Researcher: The target is a LytTR family transcriptional regulator from Carboxylicivirga, or possibly one domain of it: MKKSTLILECQNQVQRIKCQHIVYLQYQQGAIRIWLNNNTQKQHSKSLRVVEQSLPDNFVKINRNVIINLHYLSAYFKTSQKVVLENGVEFDVSRRNASPLLGKILLLT

The starting design is a 70-residue minibinder: PPPIDPKLYPNYVIIIKYKDGKLEEETFKKPVEGAKEDVEDHVLGILDEPDYEEAWVYDNGRVVRRFVNQ

Where do they meet?

Modeller: The binder's second strand runs alongside target Tyr27 to Gly30. The following loop and first helix cover target Lys46 to Val50, and the helix continues past target Arg64 and Arg96. All structures and effects here are computed predictions rather than measurements. Each trial is compared with the reference, the best design up to that point.

Researcher: What does G34D do in the loop before the helix?

Modeller: It is predicted to be harmful. Binder Gly34 hydrogen bonds through its backbone to target Ser47, whereas the variant cannot be placed reliably. The loop may need glycine's small size or flexibility.

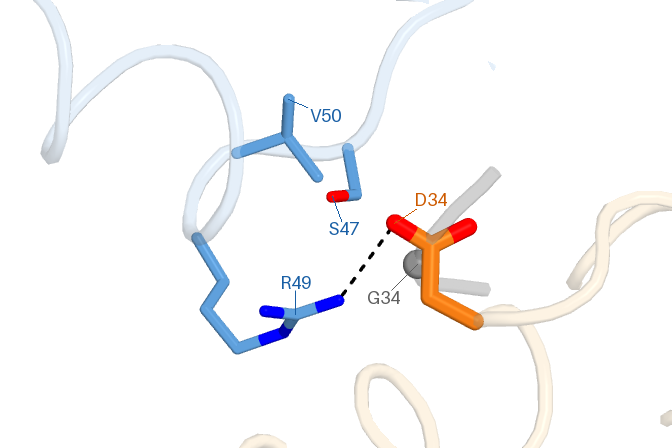
G34D near target Ser47, Arg49 and Val50, with old side chains gray, new ones orange and target residues blue. Here and below, any dashes link polar atoms that lie close in one sampled model; only those that persist from model to model count as bonds in the text.

Researcher: And E33K+D38S+D41S, across the loop and helix?

Modeller: Predicted affinity falls, and the binding arrangement becomes uncertain. In the reference, binder Glu33 touches target Val50, binder Asp38 hydrogen bonds to target Ser47 and the Leu48 and Arg49 backbone, and binder Asp41 forms a salt bridge with target Arg49. Removing acids near an arginine is plausibly costly, though no swap is isolated.

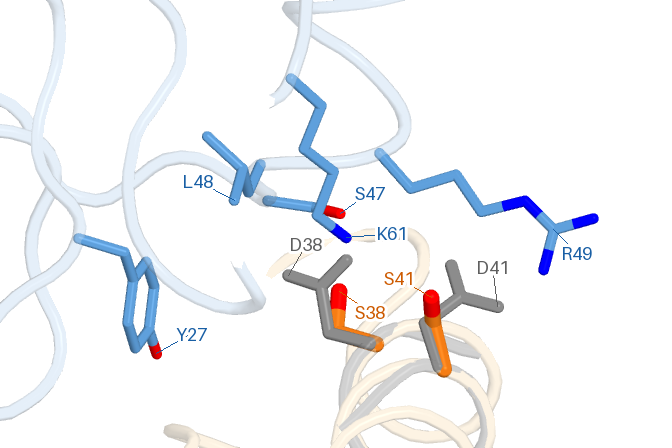
D38S+D41S overlaid on the earlier pose, near target Ser47, Leu48 and Arg49.

Researcher: What about E26P in the second strand?

Modeller: That is expected to hurt. Binder Glu26 lies against target Tyr27 and Gln28 and hydrogen bonds to the backbone of target Gln29. Proline lacks the carboxylate and tends to distort strands, which may explain why no dependable placement emerges.

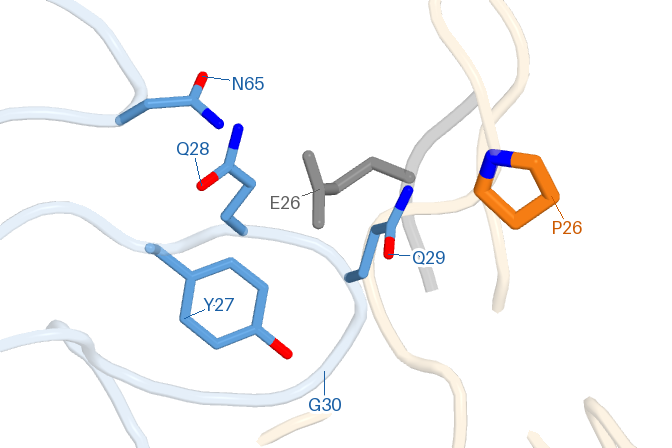
E26P overlaid on the earlier pose, beside target Tyr27 to Gly30.

Researcher: How does G45D fare in the helix?

Modeller: Predicted affinity rises, making this the reference. Binder Gly45 only grazes target Arg96, but aspartate rests against target Arg64 and hydrogen bonds to its backbone and to target Ser94 and Asn97. It seems to fill a vacant polar site. Meanwhile, binder Glu49 trades its salt bridge with target Arg64 for contacts with target Ser94 and Arg95.

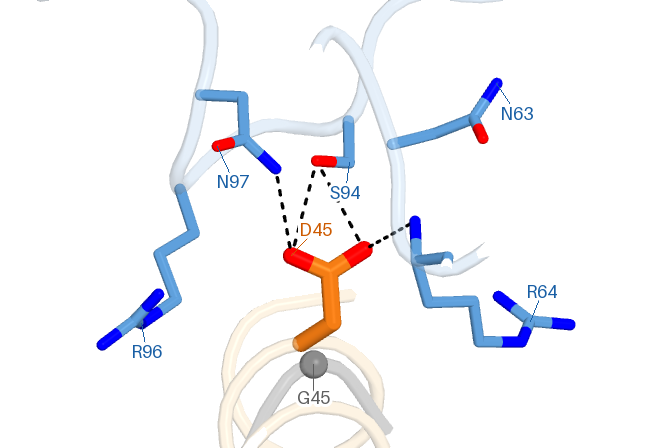
G45D among target Arg64, Ser94 and Asn97.

Researcher: What follows from E25S+D45S+I46E?

Modeller: The combination is predicted to be very harmful, with no trustworthy arrangement. Beforehand, binder Glu25 in the strand makes a backbone hydrogen bond to target Gln29, and binder Ile46 in the helix brushes target Arg64. Serine may be too short to maintain binder Asp45's hydrogen bonds, but the other swaps could contribute.

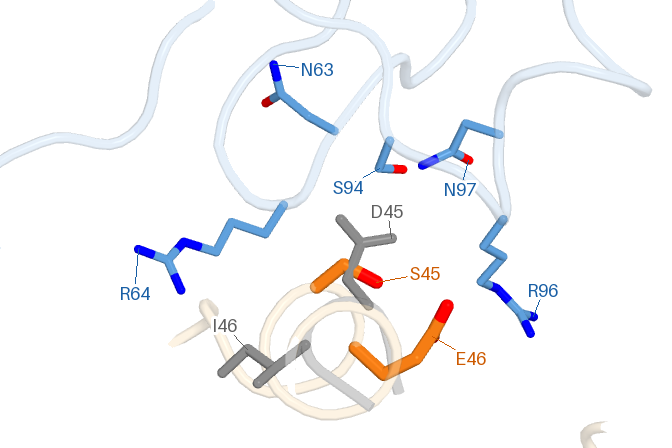
D45S+I46E near target Arg64, Ser94 and Asn97.

Researcher: And E26N+D48Y?

Modeller: Predicted affinity falls, leaving the new contacts unclear. The swaps remove charges from binder Glu26 and from binder Asp48, a helix residue in faint contact with target Arg95 and Arg96. Either loss might matter against this basic surface.

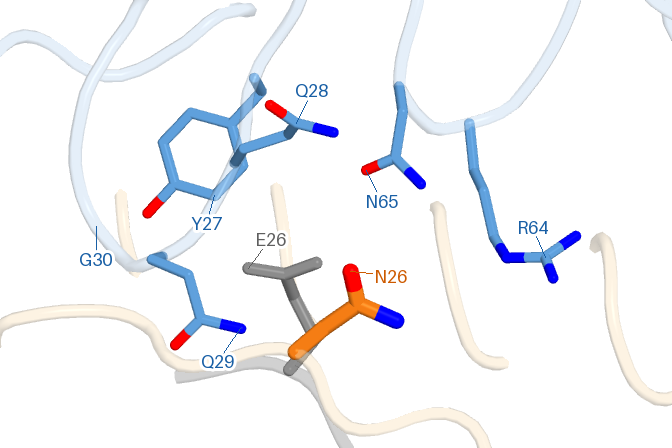
E26N beside target Tyr27, Gln28 and Gln29.

Researcher: What does H42W+D48E do to the helix?

Modeller: It is expected to help, and both swaps carry forward. Binder His42 touches target Arg64 and hydrogen bonds to target Asn65; tryptophan gives up that bond but spreads across target Tyr27, Arg64 and Asn65. The longer binder Glu48 settles against target Arg96, and binder Glu26 gains a hydrogen bond to target Gly30's backbone. A broader ring and a longer reach could both contribute.

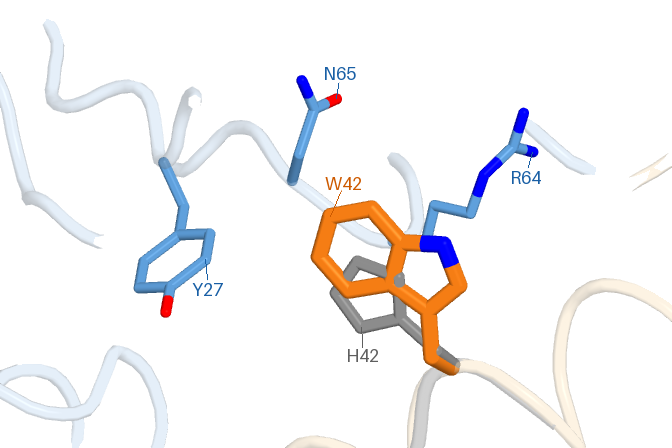
H42W with target Tyr27, Arg64 and Asn65.

Researcher: What about D38E?

Modeller: Predicted affinity falls sharply. Glutamate keeps the hydrogen bonds to the backbone of target Leu48 and Arg49 but loses the one to target Ser47. Binder Trp42 also loses its packing against target Tyr27 and Asn65, while gaining a bond to target Arg64's backbone. Aspartate's length apparently suits the start of this target helix, so charge alone is insufficient.

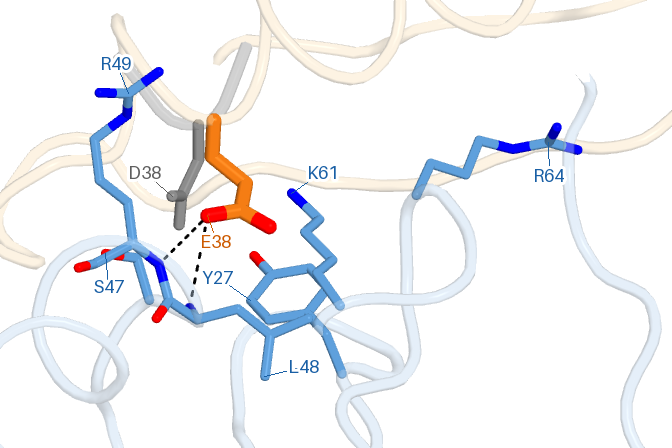
D38E near target Ser47, Leu48 and Arg49.

Researcher: How does E24L+E33F+D45Y compare?

Modeller: It is predicted to be harmful. Binder Leu24, in the second strand, cannot keep glutamate's salt bridge with target Arg64, while binder Phe33 still touches target Val50. Binder Tyr45 packs widely, reaching target Lys61, Asn63 and Arg96, but of aspartate's polar bonds keeps only that to target Asn97. Binder Glu49 loses its contacts with target Ser94 and Arg95, though binder Glu48 gains a salt bridge to target Arg96. Added packing seems not to repay the lost bonds.

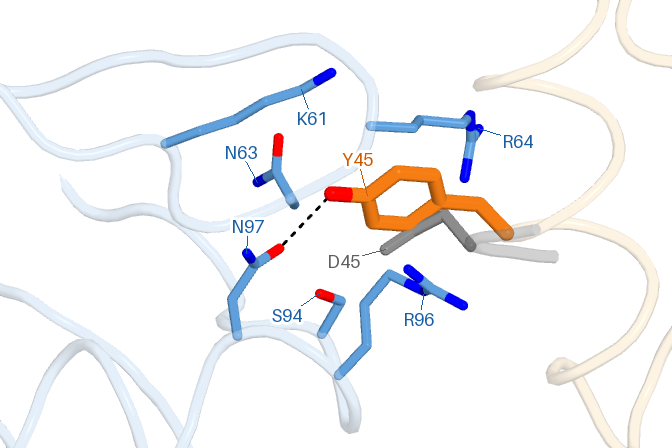
D45Y among target Lys61, Asn63, Arg64, Ser94, Arg96 and Asn97.

Researcher: And E24Q+E33I+D45P, at the same positions?

Modeller: That is expected to hurt badly, and the binder's placement is unresolved. Two acids paired with target Arg64 disappear, and proline may also disrupt the helix.

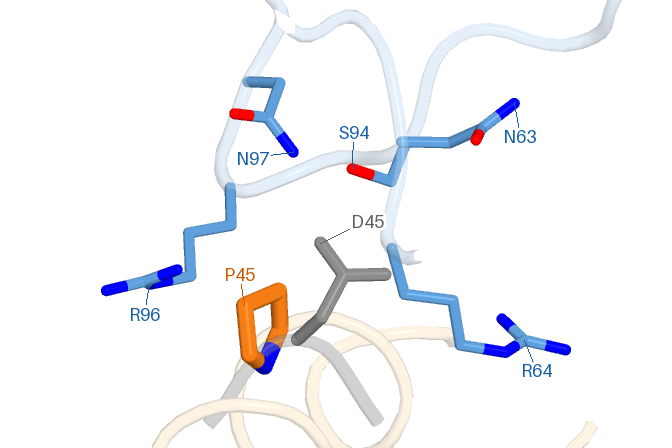
D45P overlaid on the earlier pose, near target Arg64, Ser94 and Asn97.

Researcher: What happens with Y18F in the first strand?

Modeller: It is predicted to be helpful and becomes the reference. Removing the hydroxyl ends a hydrogen bond to target Arg64, leaving only a glancing contact. Elsewhere, binder Glu48 gains a salt bridge with target Arg96, and binder Glu33 leaves target Val50. These contacts do not clearly explain the gain.

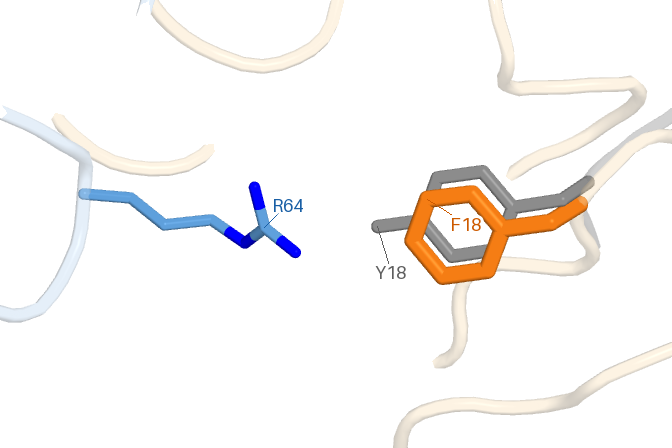
Y18F beside target Arg64.

Researcher: And T27I in the second strand?

Modeller: Predicted affinity is about unchanged, so the reference stays. Both residues hydrogen bond through their backbone to target Tyr27, and isoleucine adds a backbone bond to target Gly30. Such bonds need no particular side chain, which may explain the tolerance.

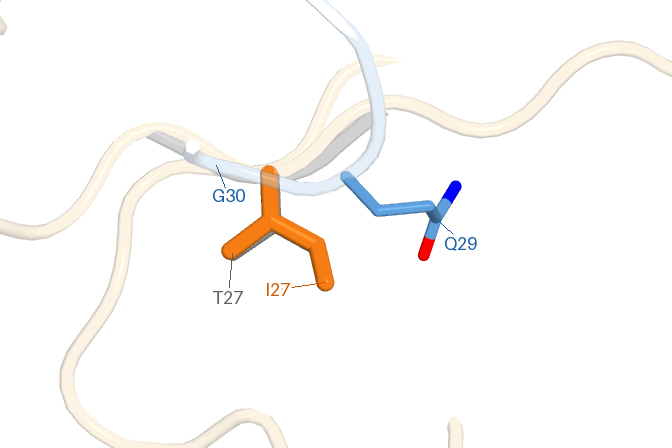
T27I beside target Gln29 and Gly30.

Researcher: What about T27I+K29M+A55V?

Modeller: Together they are expected to help, and all three enter the reference. Binder Ile27 keeps the backbone bond to target Tyr27 and now leans on target Gln29. In the loop, binder Lys29 skims target Gly30 and Ser45, and methionine only the former. Binder position 55, in the third strand, has no lasting target contact either way. Since T27I alone is neutral, the gain presumably involves another swap, but the contacts do not show how.

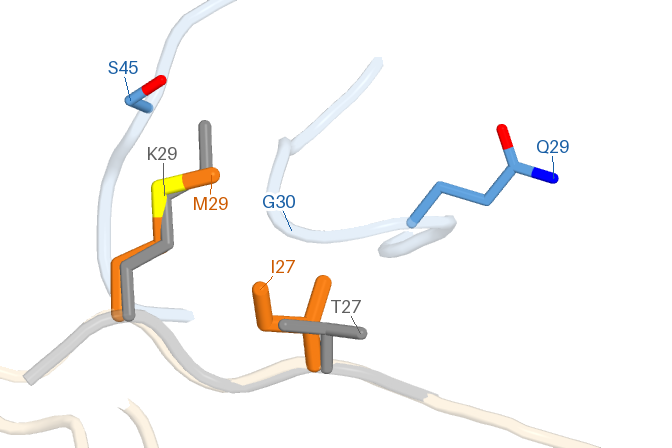
T27I+K29M near target Gln29, Gly30 and Ser45.

Researcher: How does the V32S+A35S+I46E trial turn out?

Modeller: Predicted affinity falls steeply, without a reliable arrangement. In the reference, binder Val32 sits against target Lys46 and Ser47, binder Ala35 grazes that serine, and binder Ile46 rests on target Arg64. Making all three polar may weaken packing at the interface or within the binder.

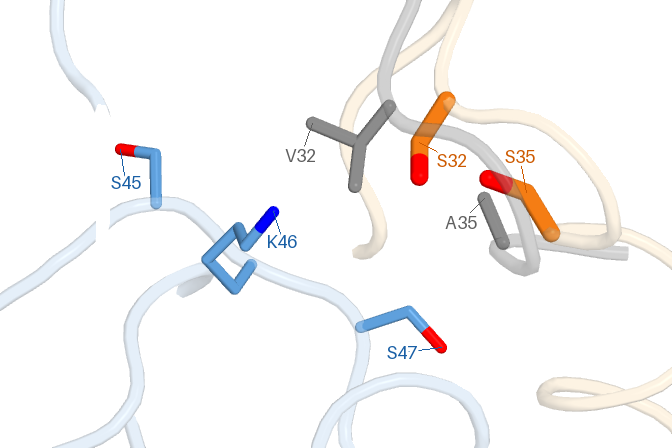
V32S+A35S overlaid on the earlier pose, near target Ser45, Lys46 and Ser47.

Researcher: And E26R?

Modeller: This swap is predicted to be very harmful, with uncertain new contacts. Binder Glu26 now lies along target Tyr27 to Gln29 and hydrogen bonds to the backbone of target Gln29 and Gly30. Arginine's side chain donates hydrogen bonds where an acceptor is probably needed, and brings positive charge to a basic target.

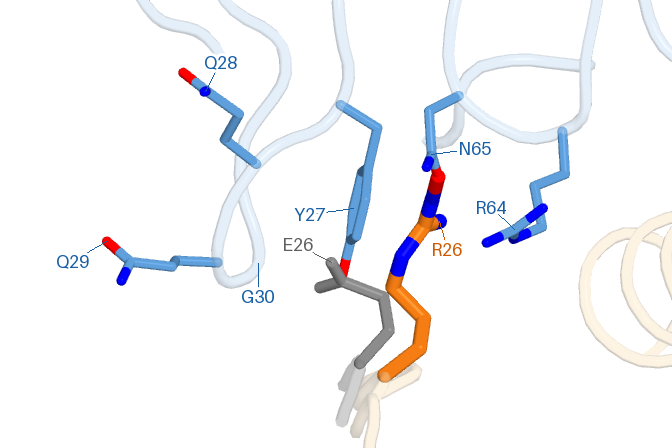
E26R beside target Tyr27 to Gly30.

Researcher: What does E26D+D41P+E48V do?

Modeller: It is expected to hurt greatly, and no convincing placement remains. It shortens binder Glu26, puts proline in the helix, and removes the acids paired with target Arg49 and Arg96. Any of these could be responsible.

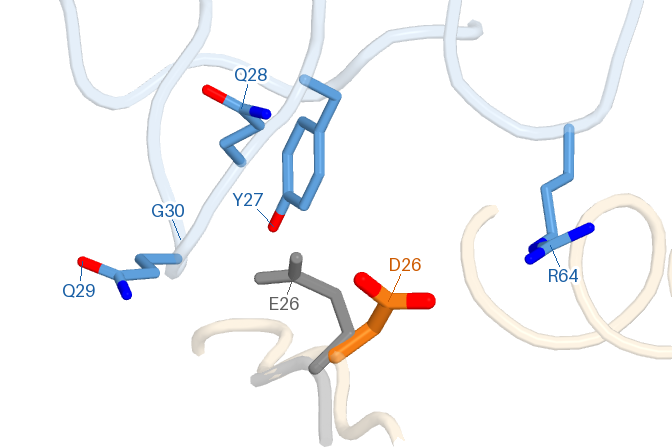
E26D overlaid on the earlier pose, beside target Tyr27 to Gly30.

Researcher: What about F28L in the second strand?

Modeller: Predicted affinity falls a long way. Binder Phe28 presses against target Tyr27, while leucine's position is uncertain. Leucine is also hydrophobic, so the ring's size or flat shape probably matters.

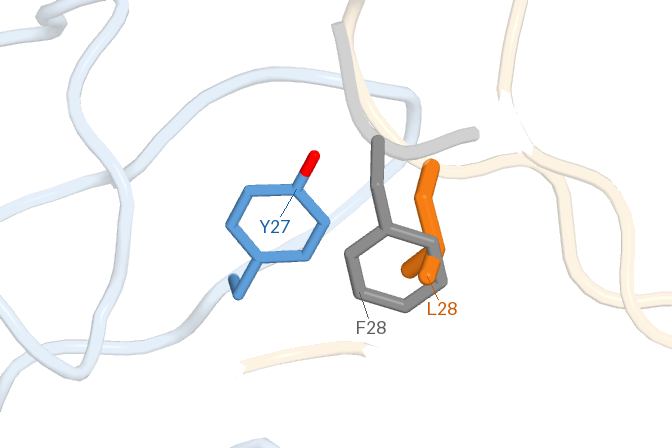
F28L beside target Tyr27.

Researcher: And E48S?

Modeller: It is predicted to be harmful. Serine scarcely reaches target Arg95 and Arg96, losing glutamate's packing and salt bridge with the latter. Binder Asp45 gains a hydrogen bond to target Arg64's backbone, and binder Glu49 a salt bridge with target Arg95, apparently without compensating.

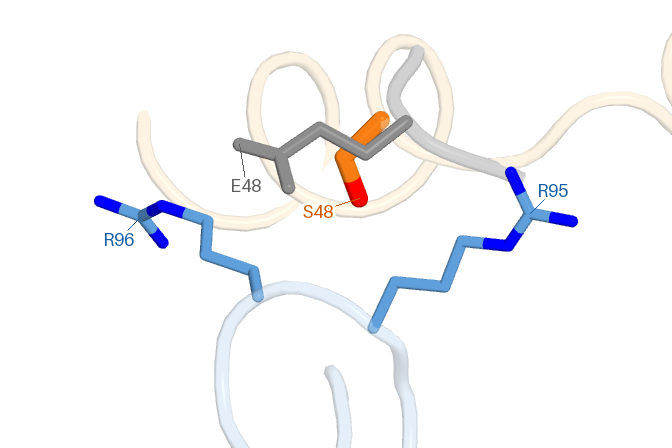
E48S near target Arg95 and Arg96.

Researcher: How does V32T+L44G+E49L fare?

Modeller: It is expected to hurt severely, leaving the arrangement in doubt. The swaps add polarity beside target Lys46 and Ser47, remove the helix leucine resting on target Arg96, and replace the loop glutamate bonded to target Arg95's backbone. Glycine may also loosen the helix, but these effects cannot be separated.

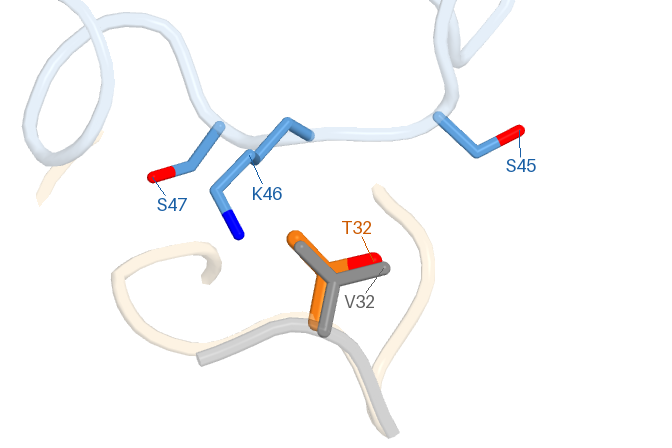
V32T near target Ser45, Lys46 and Ser47.

Researcher: Which design is best overall?

Modeller: The one carrying Y18F+T27I+K29M+H42W+G45D+D48E+A55V: PPPIDPKLYPNYVIIIKFKDGKLEEEIFMKPVEGAKEDVEDWVLDILEEPDYEEVWVYDNGRVVRRFVNQ

Its predicted affinity is far above the starting design's, and its interface is modelled with confidence.

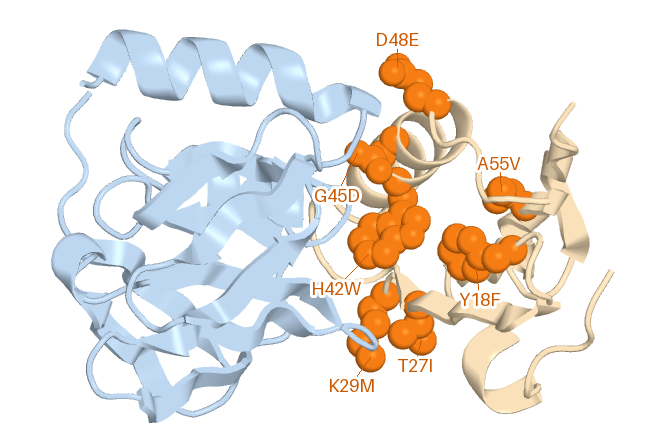
The final complex, with the target pale blue, the binder pale orange and side chains changed from the start as orange spheres.

Researcher: What does this target want from a binder?

Modeller: The predictions favor precisely placed acids. Single swaps support binder Glu26 at the target Gln29 and Gly30 backbone, binder Asp38 at target Ser47 to Arg49, binder Asp45 among target Arg64, Ser94 and Asn97, and binder Glu48 at target Arg96.

They also favor aromatic packing against target Tyr27, from binder Phe28 and probably binder Trp42, along with glycine at binder position 34 and phenylalanine over tyrosine at 18. Combined swaps give weaker support for keeping the binder's Val32, Leu44 and Ile46 nonpolar and its Glu24, Asp41 and Glu49 acidic.

In the binder, the predictions argue against proline in the contacting strand or helix, positive charge at 26, a longer acid at 38, leucine in place of the ring at 28, and a short, neutral side chain at 48.